Editing an antibody against 4a-hydroxytetrahydrobiopterin dehydratase

The target was 4a-hydroxytetrahydrobiopterin dehydratase from Polynucleobacter: MRPLSKSNPPNSLNDFIADLPDWQVSADSKVLSREFIFPDFKSAFQFMSLCANLAEELNHHPDWSNSWNRVAVSLTTHSANALTQLDLTMAKTMDQFSKDVLAG

The starting antibody Fv, numbered sequentially along each chain, was: VH: QVQLQQSGAELMKPGASVKISCKATGYGKYGNISEWVKQRPGHGLEWIGEINPVIGFINYNEKFKGKATFTADTSSNTAYMQLSSLTSEDSAVYYCARLLLTEDKAVFYWGQGTSVTVSS VL: DIKMTQSPSSMYASLGERVTITCKASQDVDDEVSWFQQKPGKSPKTLIYRADNLDDGVPSRFSGSGSGQDYSLTISSLEYEDMGIYYCLQYDDTPFTFGSGTKLEIK

Folding the sequences together gives this model.
């Protein structure tokens, strides 16, 4: 899987980070991280359940933790030692899942 | 599994534009990238480009910049390619494919092809 | 652009023979190579992904091998239904590029 750090324009990492304003990029550009906050544990667990299905479909799993209403997520592609399109797909989809859970 | 249905054959005049659709059904809601490929009779396969509408990833083969434009409608799971300013060199069979990209797989699933014929 | 040099361009073989088709990339493509079969009037069908992984439903007589710049598709025992044109594709770097094809005919 080709690392995003090796991508040429127009698909540069900086362009994609602009579309992920709530995610932080590590100093070495290898990790995306975000903390999701929900009204209660039930909502946080519903979010994690949606993300579990996503992770299984991509065969790509986050490094994450949950404490009551908070879910801390770190994304990287270990086999590439870098960020890949899988990490971006997961980040964008997790953002949407968070919106879906908070809306309903 | 993934099934791709392309729009029907097109007979076009030079200078016109055509828009080819590619609707996907089946599993694989995530990690799908739409690929577009040109095949002229007696010639090989030529990659036109790709779109991942989830992340906004778009890449055109430089040869087709200005000729091909990709769009997608995620709600209907349909990708589109528009070819502009048609000439006889654009007469070909055009394939869409879905690249199912997971950590362990990178598998292309192909549509049935759309024949475009440009005649004067 | 990465050039995929595919050989042979055509070949004749007998039923039951072992057939090997090769592709050489102009640079290391990190095993990001697929093999496709195309029968007349049909769309391509994926045989192999990531150099040596057999796609679901593809007969076990097909196998892929190689690394770096050198890749091969092997049919261990040729069947009549294997006639067609075979293509390699590198998808390591854009633009993705196909080999020129190998037409396989049975004597």
């Amino acid at each position: 899987m080709r690392p995003l750090s090796k991508s040429n324009p127009p698909n540069s990492l900086n362009d994609f980070i602009a579309d992920l304003p709530d995610w932080q990029v590590s100093a070495d550009s290898k990790v995306l991280s975000r903390e999701f906050i929900f009204p209660d544990f039930k909502s946080a667990f519903q979010f994690m359940s949606l993300c579990a299905n996503l992770a299984e479909e991509l065969n790509h799993h986050p490094d994450w933790s949950n404490s009551w209403n908070r879910v801390a997520v770190s994304l990287t592609t270990h086999s590439a030692n870098a960020l890949t399109q899988l990490d971006l797909t997961m980040a964008k989809t997790m953002d949407q899942f968070s919106k879906d859970v908070l809306a309903g | 599994q993934v099934q791709l249905q392309q729009s029907g054959a097109e007979l076009m005049k030079p200078g016109a534009s055509v828009k080819i659709s590619c609707k996907a059904t089946g599993y694989g809601k995530y990690g799908n990238i739409s690929e577009w490929v040109k095949q002229r009779p007696g010639h090989g396969l030529e990659w036109i480009g790709e779109i991942n509408p989830v992340i906004g990833f778009i890449n055109y083969n430089e040869k087709f910049k200005g000729k091909a434009t990709f769009t997608a409608d995620t709600s209907s799971n349909t990708a589109y390619m528009q070819l502009s300013s048609l000439t006889s060199e654009d007469s070909a069979v055009y394939y869409c494919a879905r690249l199912l990209l997971t950590e362990d797989k990178a598998v292309f699933y192909w549509g049935q092809g759309t024949s475009v014929t440009v005649s004067s | 652009d990465i050039k995929m040099t595919q050989s042979p361009s055509s070949m004749y073989a007998s039923l039951g023979e072992r057939v090997t088709i090769t592709c050489k990339a102009s640079q290391d493509v990190d095993d990001e190579v697929s093999w496709f079969q195309q029968k007349p009037g049909k769309s391509p069908k994926t045989l192999i992904y990531r150099a040596d992984n057999l796609d679901d439903g593809v007969p076990s007589r097909f196998s892929g091998s190689g690394s770096g710049q050198d890749y091969s598709l092997t049919i261990s025992s040729l069947e009549y239904e294997d006639m067609g044109i075979y293509y390699c594709l590198q998808y390591d770097d854009t633009p993705f590029t196909f080999g020129s094809g190998t037409k396989l005919e049975i004597k």

All structures and changes in binding described here were computed, not measured in the lab.

Round 1 combined heavy G31F, L100F and L101Y and gave a predicted gain. In CDR-H3, heavy L101 had rested against target M1. The tyrosine kept that contact, extended it to target R2 and hydrogen-bonded to the R2 backbone, which a leucine side chain cannot do. Both new phenylalanines only brushed the target. The tyrosine made the most visible difference, but the round could not apportion credit. This variant became the parent.

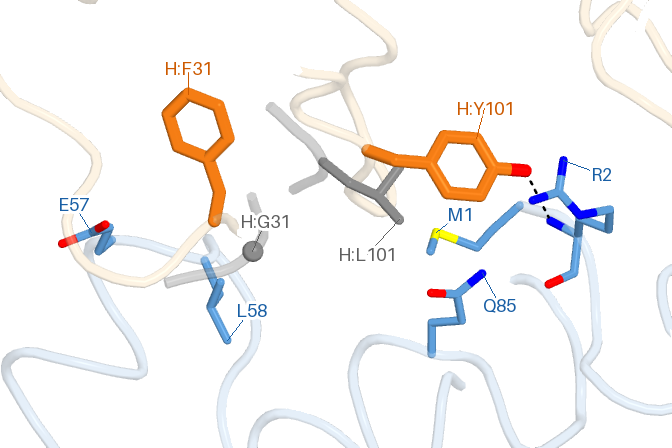
Heavy L101Y and G31F near target M1, R2, E57, L58 and Q85, with old side chains gray, new ones orange and target residues blue. Dashes in these pictures mark polar contacts in a single prediction; a bond that most other predictions lack is treated as absent in the text.

Round 2 tried heavy T102I, and the predicted effect was negative. The threonine had sat against target L58 and L86, whereas isoleucine lay against target N59, and neighboring heavy E103 lost its hydrogen bond to target H60. Leucines might seem to invite a more hydrophobic partner, but the larger side chain probably did not fit.

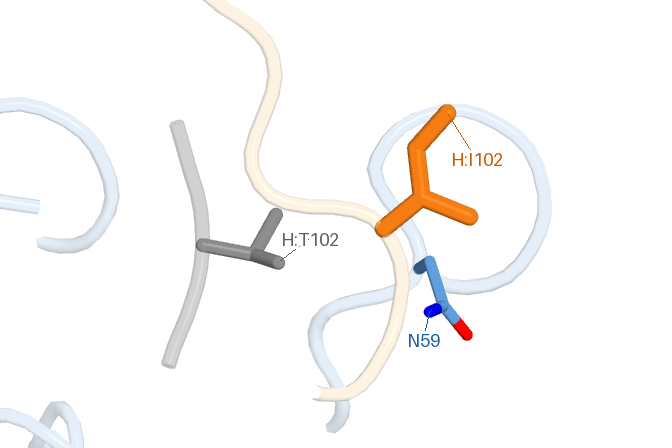
Heavy T102I beside target N59, with the old binder laid onto the new pose.

In round 3, heavy F57L and L99F with light F96Y were favored by the calculation. Heavy L57, in CDR-H2, covered target F16 and Q85 as the phenylalanine had, and heavy position 99 made no lasting target contact with either residue. Light Y96, in CDR-L3, still lay against target R2 and added a hydrogen bond to it. That bond was a plausible, though unisolated, source of the gain. All three edits were carried forward.

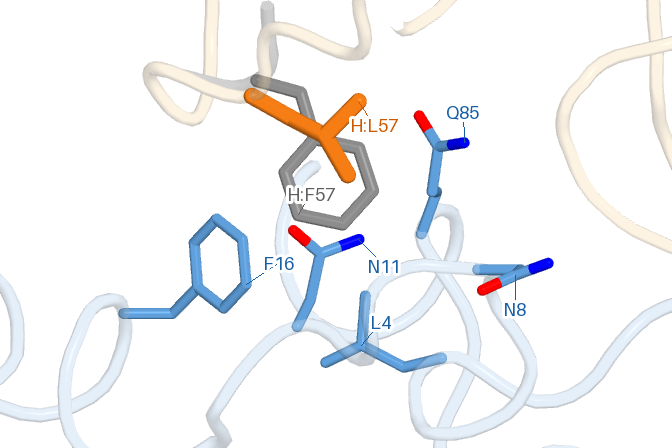
Heavy F57L among target L4, N8, N11, F16 and Q85.

Heavy D104G, in round 4, brought a large predicted loss. The aspartate had hydrogen-bonded to target N59, which glycine hardly reached. Heavy Y101 also let go of target R2, and heavy T102 of target L86. Removing the side chain and adding flexibility may have loosened the whole CDR-H3 loop.

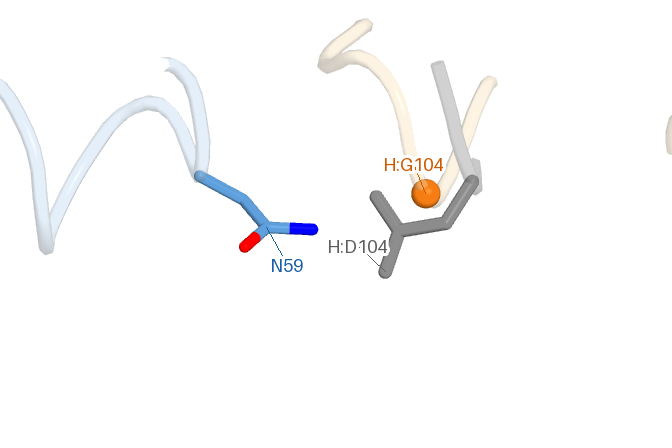
Heavy D104G beside target N59.

Round 5 made heavy N32H, in CDR-H1, for a predicted gain. Neither residue contacted the target consistently, but adjacent heavy F31 acquired a backbone hydrogen bond to target E57. The histidine may have acted indirectly by adjusting the loop's shape. It joined the parent.

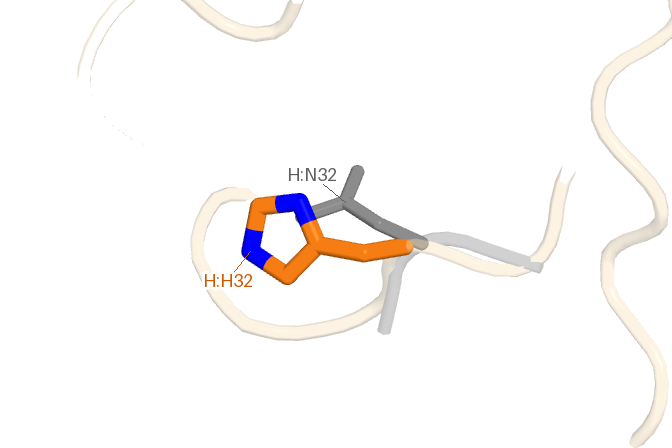
Heavy N32H, with no target residue close enough to be drawn.

Round 6 reversed an earlier edit with heavy Y101L, which the calculation strongly disfavored. Leucine retained target M1 but lost the packing and backbone hydrogen bond at target R2, and the salt bridge from heavy E50 to R2 disappeared. New polar contacts elsewhere did not compensate. This single edit established the tyrosine's value to the parent, probably as a brace for the target's N-terminus.

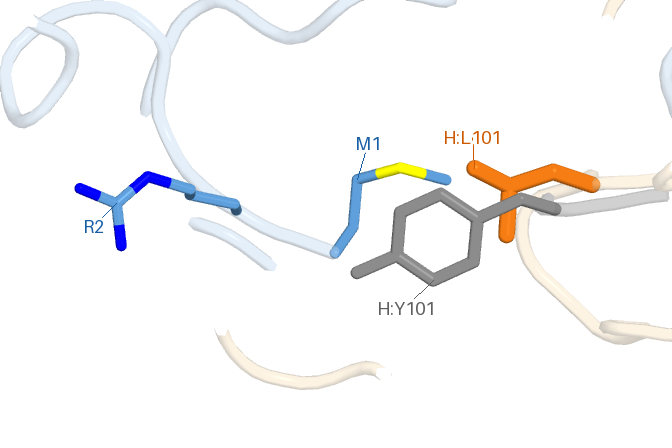
Heavy Y101L near target M1 and R2.

For round 7, heavy I55L, L57I and Y101I together produced a large predicted loss. Heavy position 55 lost target T89, position 57 lost target Q85, and position 101 again held only target M1. Leucine and isoleucine branch differently, so even these swaps can alter packing. Still, round 6 suggested that removing the tyrosine could account for much of the loss.

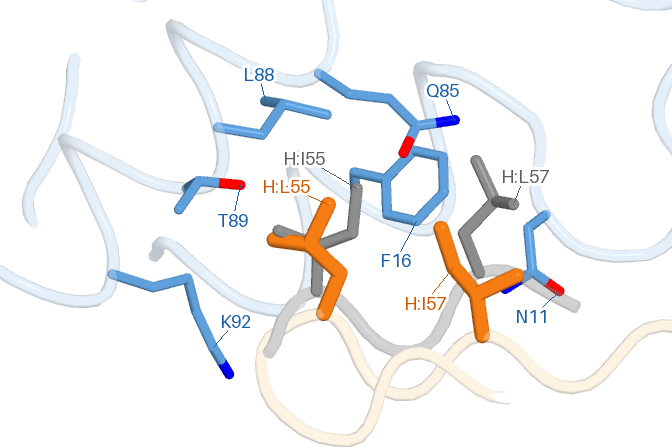
Heavy I55L and L57I near target N11, F16, Q85, L88, T89 and K92.

Round 8 introduced heavy I55R and Y101F with light D93P, and the predicted effect was strongly negative. The complex had no reliable pose, so new contacts could not be read. The edits put a charge where heavy I55 had covered target Q85, L88 and T89, removed the hydroxyl of heavy Y101, and placed proline where light D93 had met target K6. Any of these might have contributed.

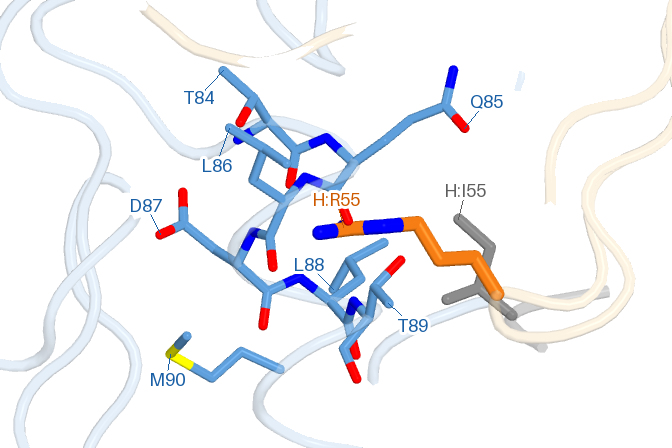
Heavy I55R near target T84 through M90, with the variant laid onto the earlier design's pose.

In round 9, heavy F31G restored the starting residue at a predicted loss. In this parent the phenylalanine lay against target L58 and L86, and its backbone bonded to target E57. Glycine kept none of this, although heavy G28 picked up a bond to E57. A ring that had looked marginal in round 1 now appeared to provide useful hydrophobic cover.

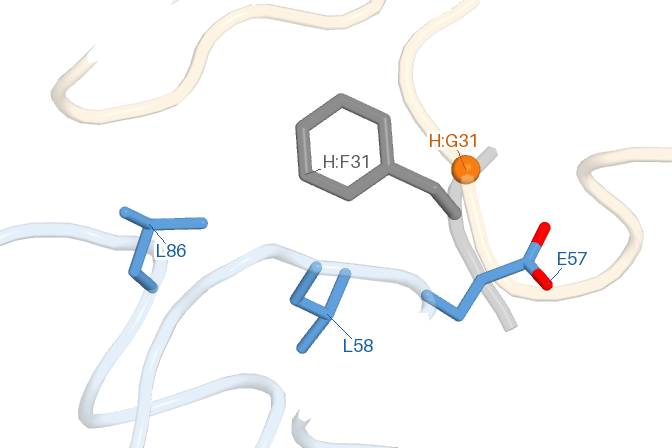
Heavy F31G near target E57, L58 and L86.

Light T94L, in round 10, left predicted binding about the same. The threonine had hydrogen-bonded to target N8 through both backbone and side chain, while leucine rested against target S7 instead. Those bonds were apparently replaceable. The parent was retained.

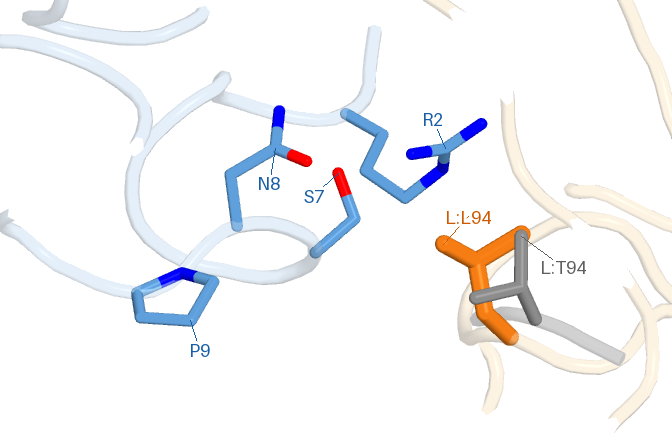
Light T94L near target R2, S7, N8 and P9.

Round 11 combined heavy L57F, E103I and D104Y and was heavily disfavored by the calculation. Heavy F57 touched the same target residues as the leucine. Heavy E103, however, had hydrogen-bonded to target H60 and S79, and heavy D104 to target N59. Their replacements made little or no contact, and the pose shifted. The lost acidic pair was the likelier cause, since this polar patch offers little to bulky hydrophobic groups.

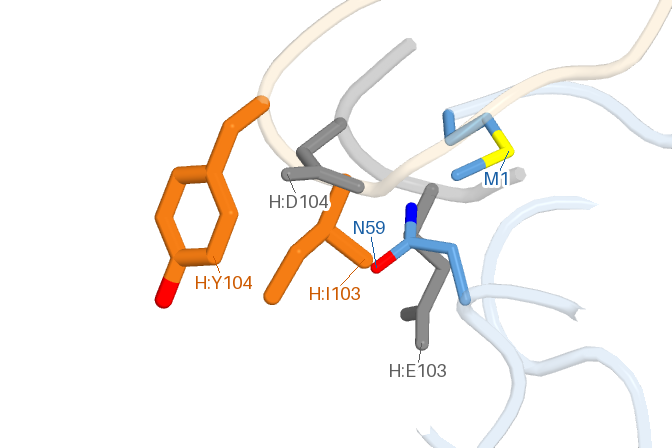
Heavy E103I and D104Y near target M1 and N59, with the old binder laid onto the new pose.

With light T94Y in round 12, the predicted effect was neutral. Tyrosine kept the backbone bond to target N8, spread over target R2, N8 and P9, and hydrogen-bonded to R2. Meanwhile heavy E50 lost its salt bridge to that arginine, so the new contacts may simply have displaced old ones. The edit was not kept.

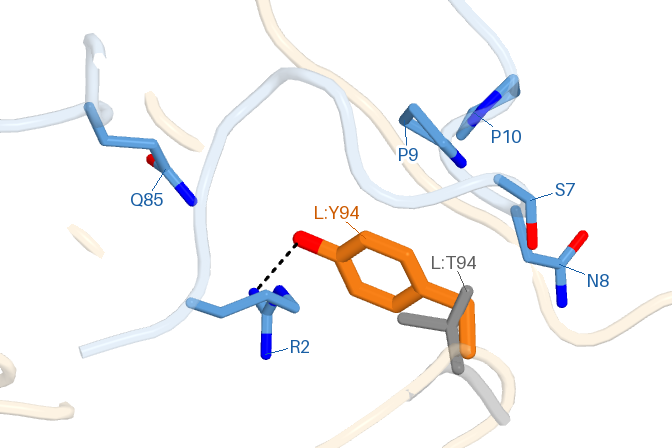
Light T94Y near target R2, S7, N8, P9, P10 and Q85.

Round 13 tested heavy I55N alone, and a large predicted loss followed. Isoleucine had lain across target Q85, L88 and T89; with asparagine, no dependable pose emerged. This helical surface seemed to need nonpolar cover, which would also fit the result with arginine in round 8.

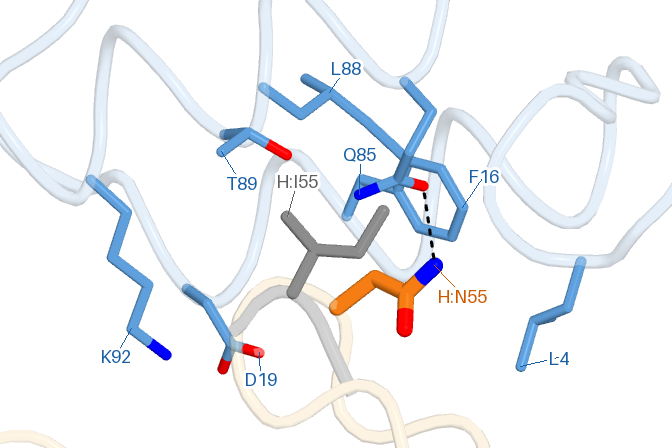
Heavy I55N near target L4, F16, D19, Q85, L88, T89 and K92.

The calculation strongly disfavored heavy Y30N in round 14. The tyrosine had nestled against target L54, E57, T93 and F97, with its backbone bonded to E57. Asparagine reached only E57, and hydrogen-bonding to it evidently could not replace the ring's broad, largely hydrophobic contact.

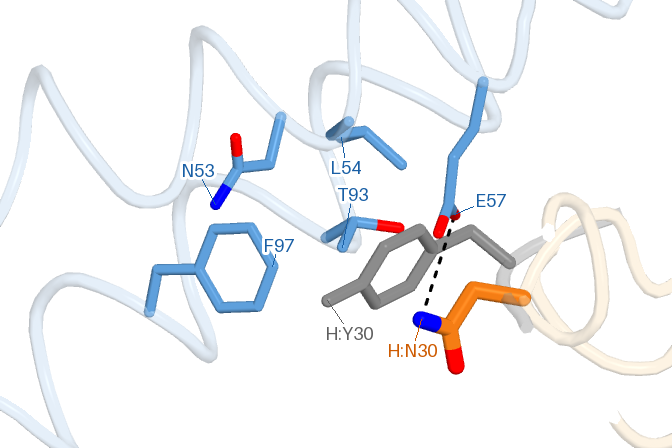
Heavy Y30N near target N53, L54, E57, T93 and F97.

Round 15 brought together heavy N52L, Y101F and E103L, with a strongly negative predicted effect. The parent's side chains had hydrogen-bonded to target Q85, the R2 backbone, and H60 and S79, respectively, and none of the replacements could do so. The pose was too uncertain to interpret, and no edit could be singled out.

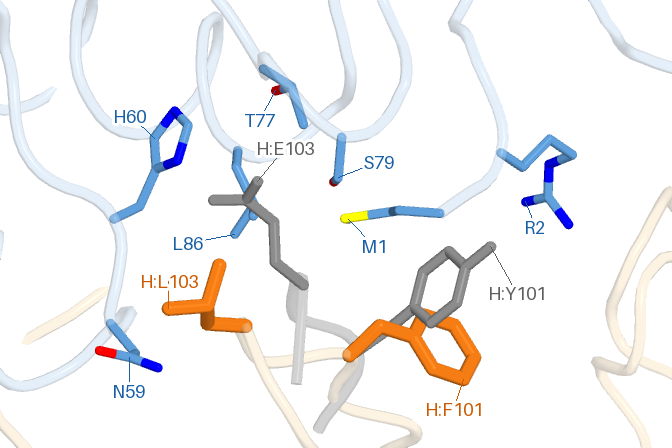
Heavy E103L and Y101F near target M1, R2, N59, H60, T77, S79 and L86, with the variant laid onto the earlier design's pose.

In round 16, heavy Y30L and F100Y with light R50K gave a large predicted loss. Heavy L30 held none of the tyrosine's contacts. Heavy Y100 gained a hydrogen bond to the backbone of target E57, and light position 50 only grazed target M1, as before. Together with round 14, this suggested that heavy position 30 needed the ring's size and shape as well as hydrophobicity.

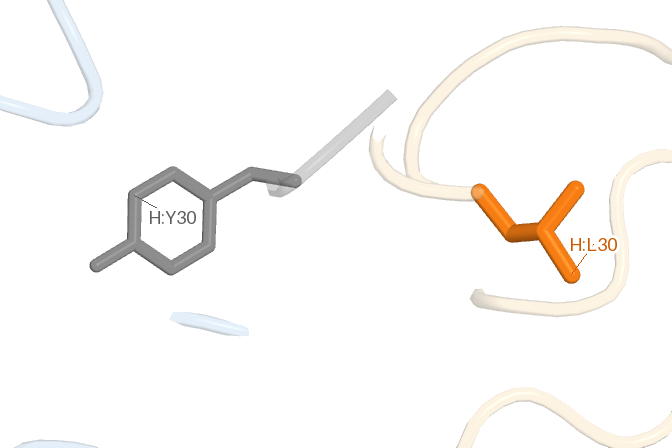
Heavy Y30L, with the old binder laid onto the new pose and no target residue close enough to be drawn.

Round 17 joined heavy D104R to light D92L and T94P and was disfavored by the calculation. Heavy R104 touched target N59 without the aspartate's hydrogen bond. Light L92 gave up a salt bridge to target K6, and light P94 lost the bonds to target N8 while meeting target R2. The lost polar contacts probably outweighed the new ones, though their separate costs were unknown.

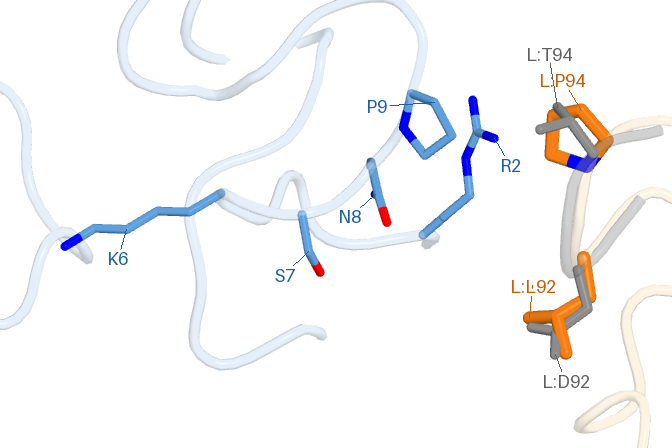
Light T94P and D92L near target R2, K6, S7, N8 and P9.

The best design overall was the parent formed in round 5, carrying heavy G31F, N32H, F57L, L99F, L100F and L101Y and light F96Y. It had a confidently modelled interface and a large predicted gain over the start: VH: QVQLQQSGAELMKPGASVKISCKATGYGKYFHISEWVKQRPGHGLEWIGEINPVIGLINYNEKFKGKATFTADTSSNTAYMQLSSLTSEDSAVYYCARFFYTEDKAVFYWGQGTSVTVSS VL: DIKMTQSPSSMYASLGERVTITCKASQDVDDEVSWFQQKPGKSPKTLIYRADNLDDGVPSRFSGSGSGQDYSLTISSLEYEDMGIYYCLQYDDTPYTFGSGTKLEIK

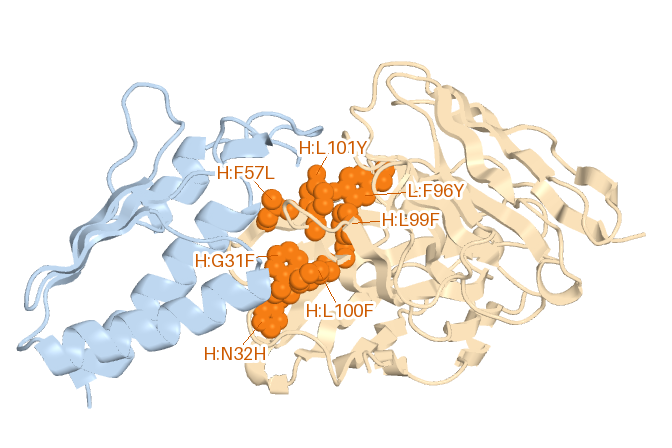
The whole final complex, with the target pale blue, the binder pale orange and side chains that differ from the start as orange spheres.

Against the target's helices, the predictions favored well-fitted nonpolar cover: tyrosine at heavy 30 for target L54, T93 and F97, phenylalanine at heavy 31 for target L58 and L86, and isoleucine at heavy 55 for target Q85, L88 and T89. The small threonine at heavy 102 suited its place better than isoleucine, and histidine at heavy 32 helped without touching the target.

Against the target's loops, they favored hydrogen-bonding side chains. Tyrosine at heavy 101 held target M1 and R2, alongside heavy E50 and light Y96, and aspartate at heavy 104 held target N59. Heavy E103, facing target H60 and S79, and light D92, facing target K6, also looked worth keeping, though neither was edited alone. Light 94 tolerated leucine or tyrosine. The changes to avoid were removing the rings at heavy 30, 31 or 101, making heavy 55 polar, and stripping the acidic side chains from heavy 103 and 104.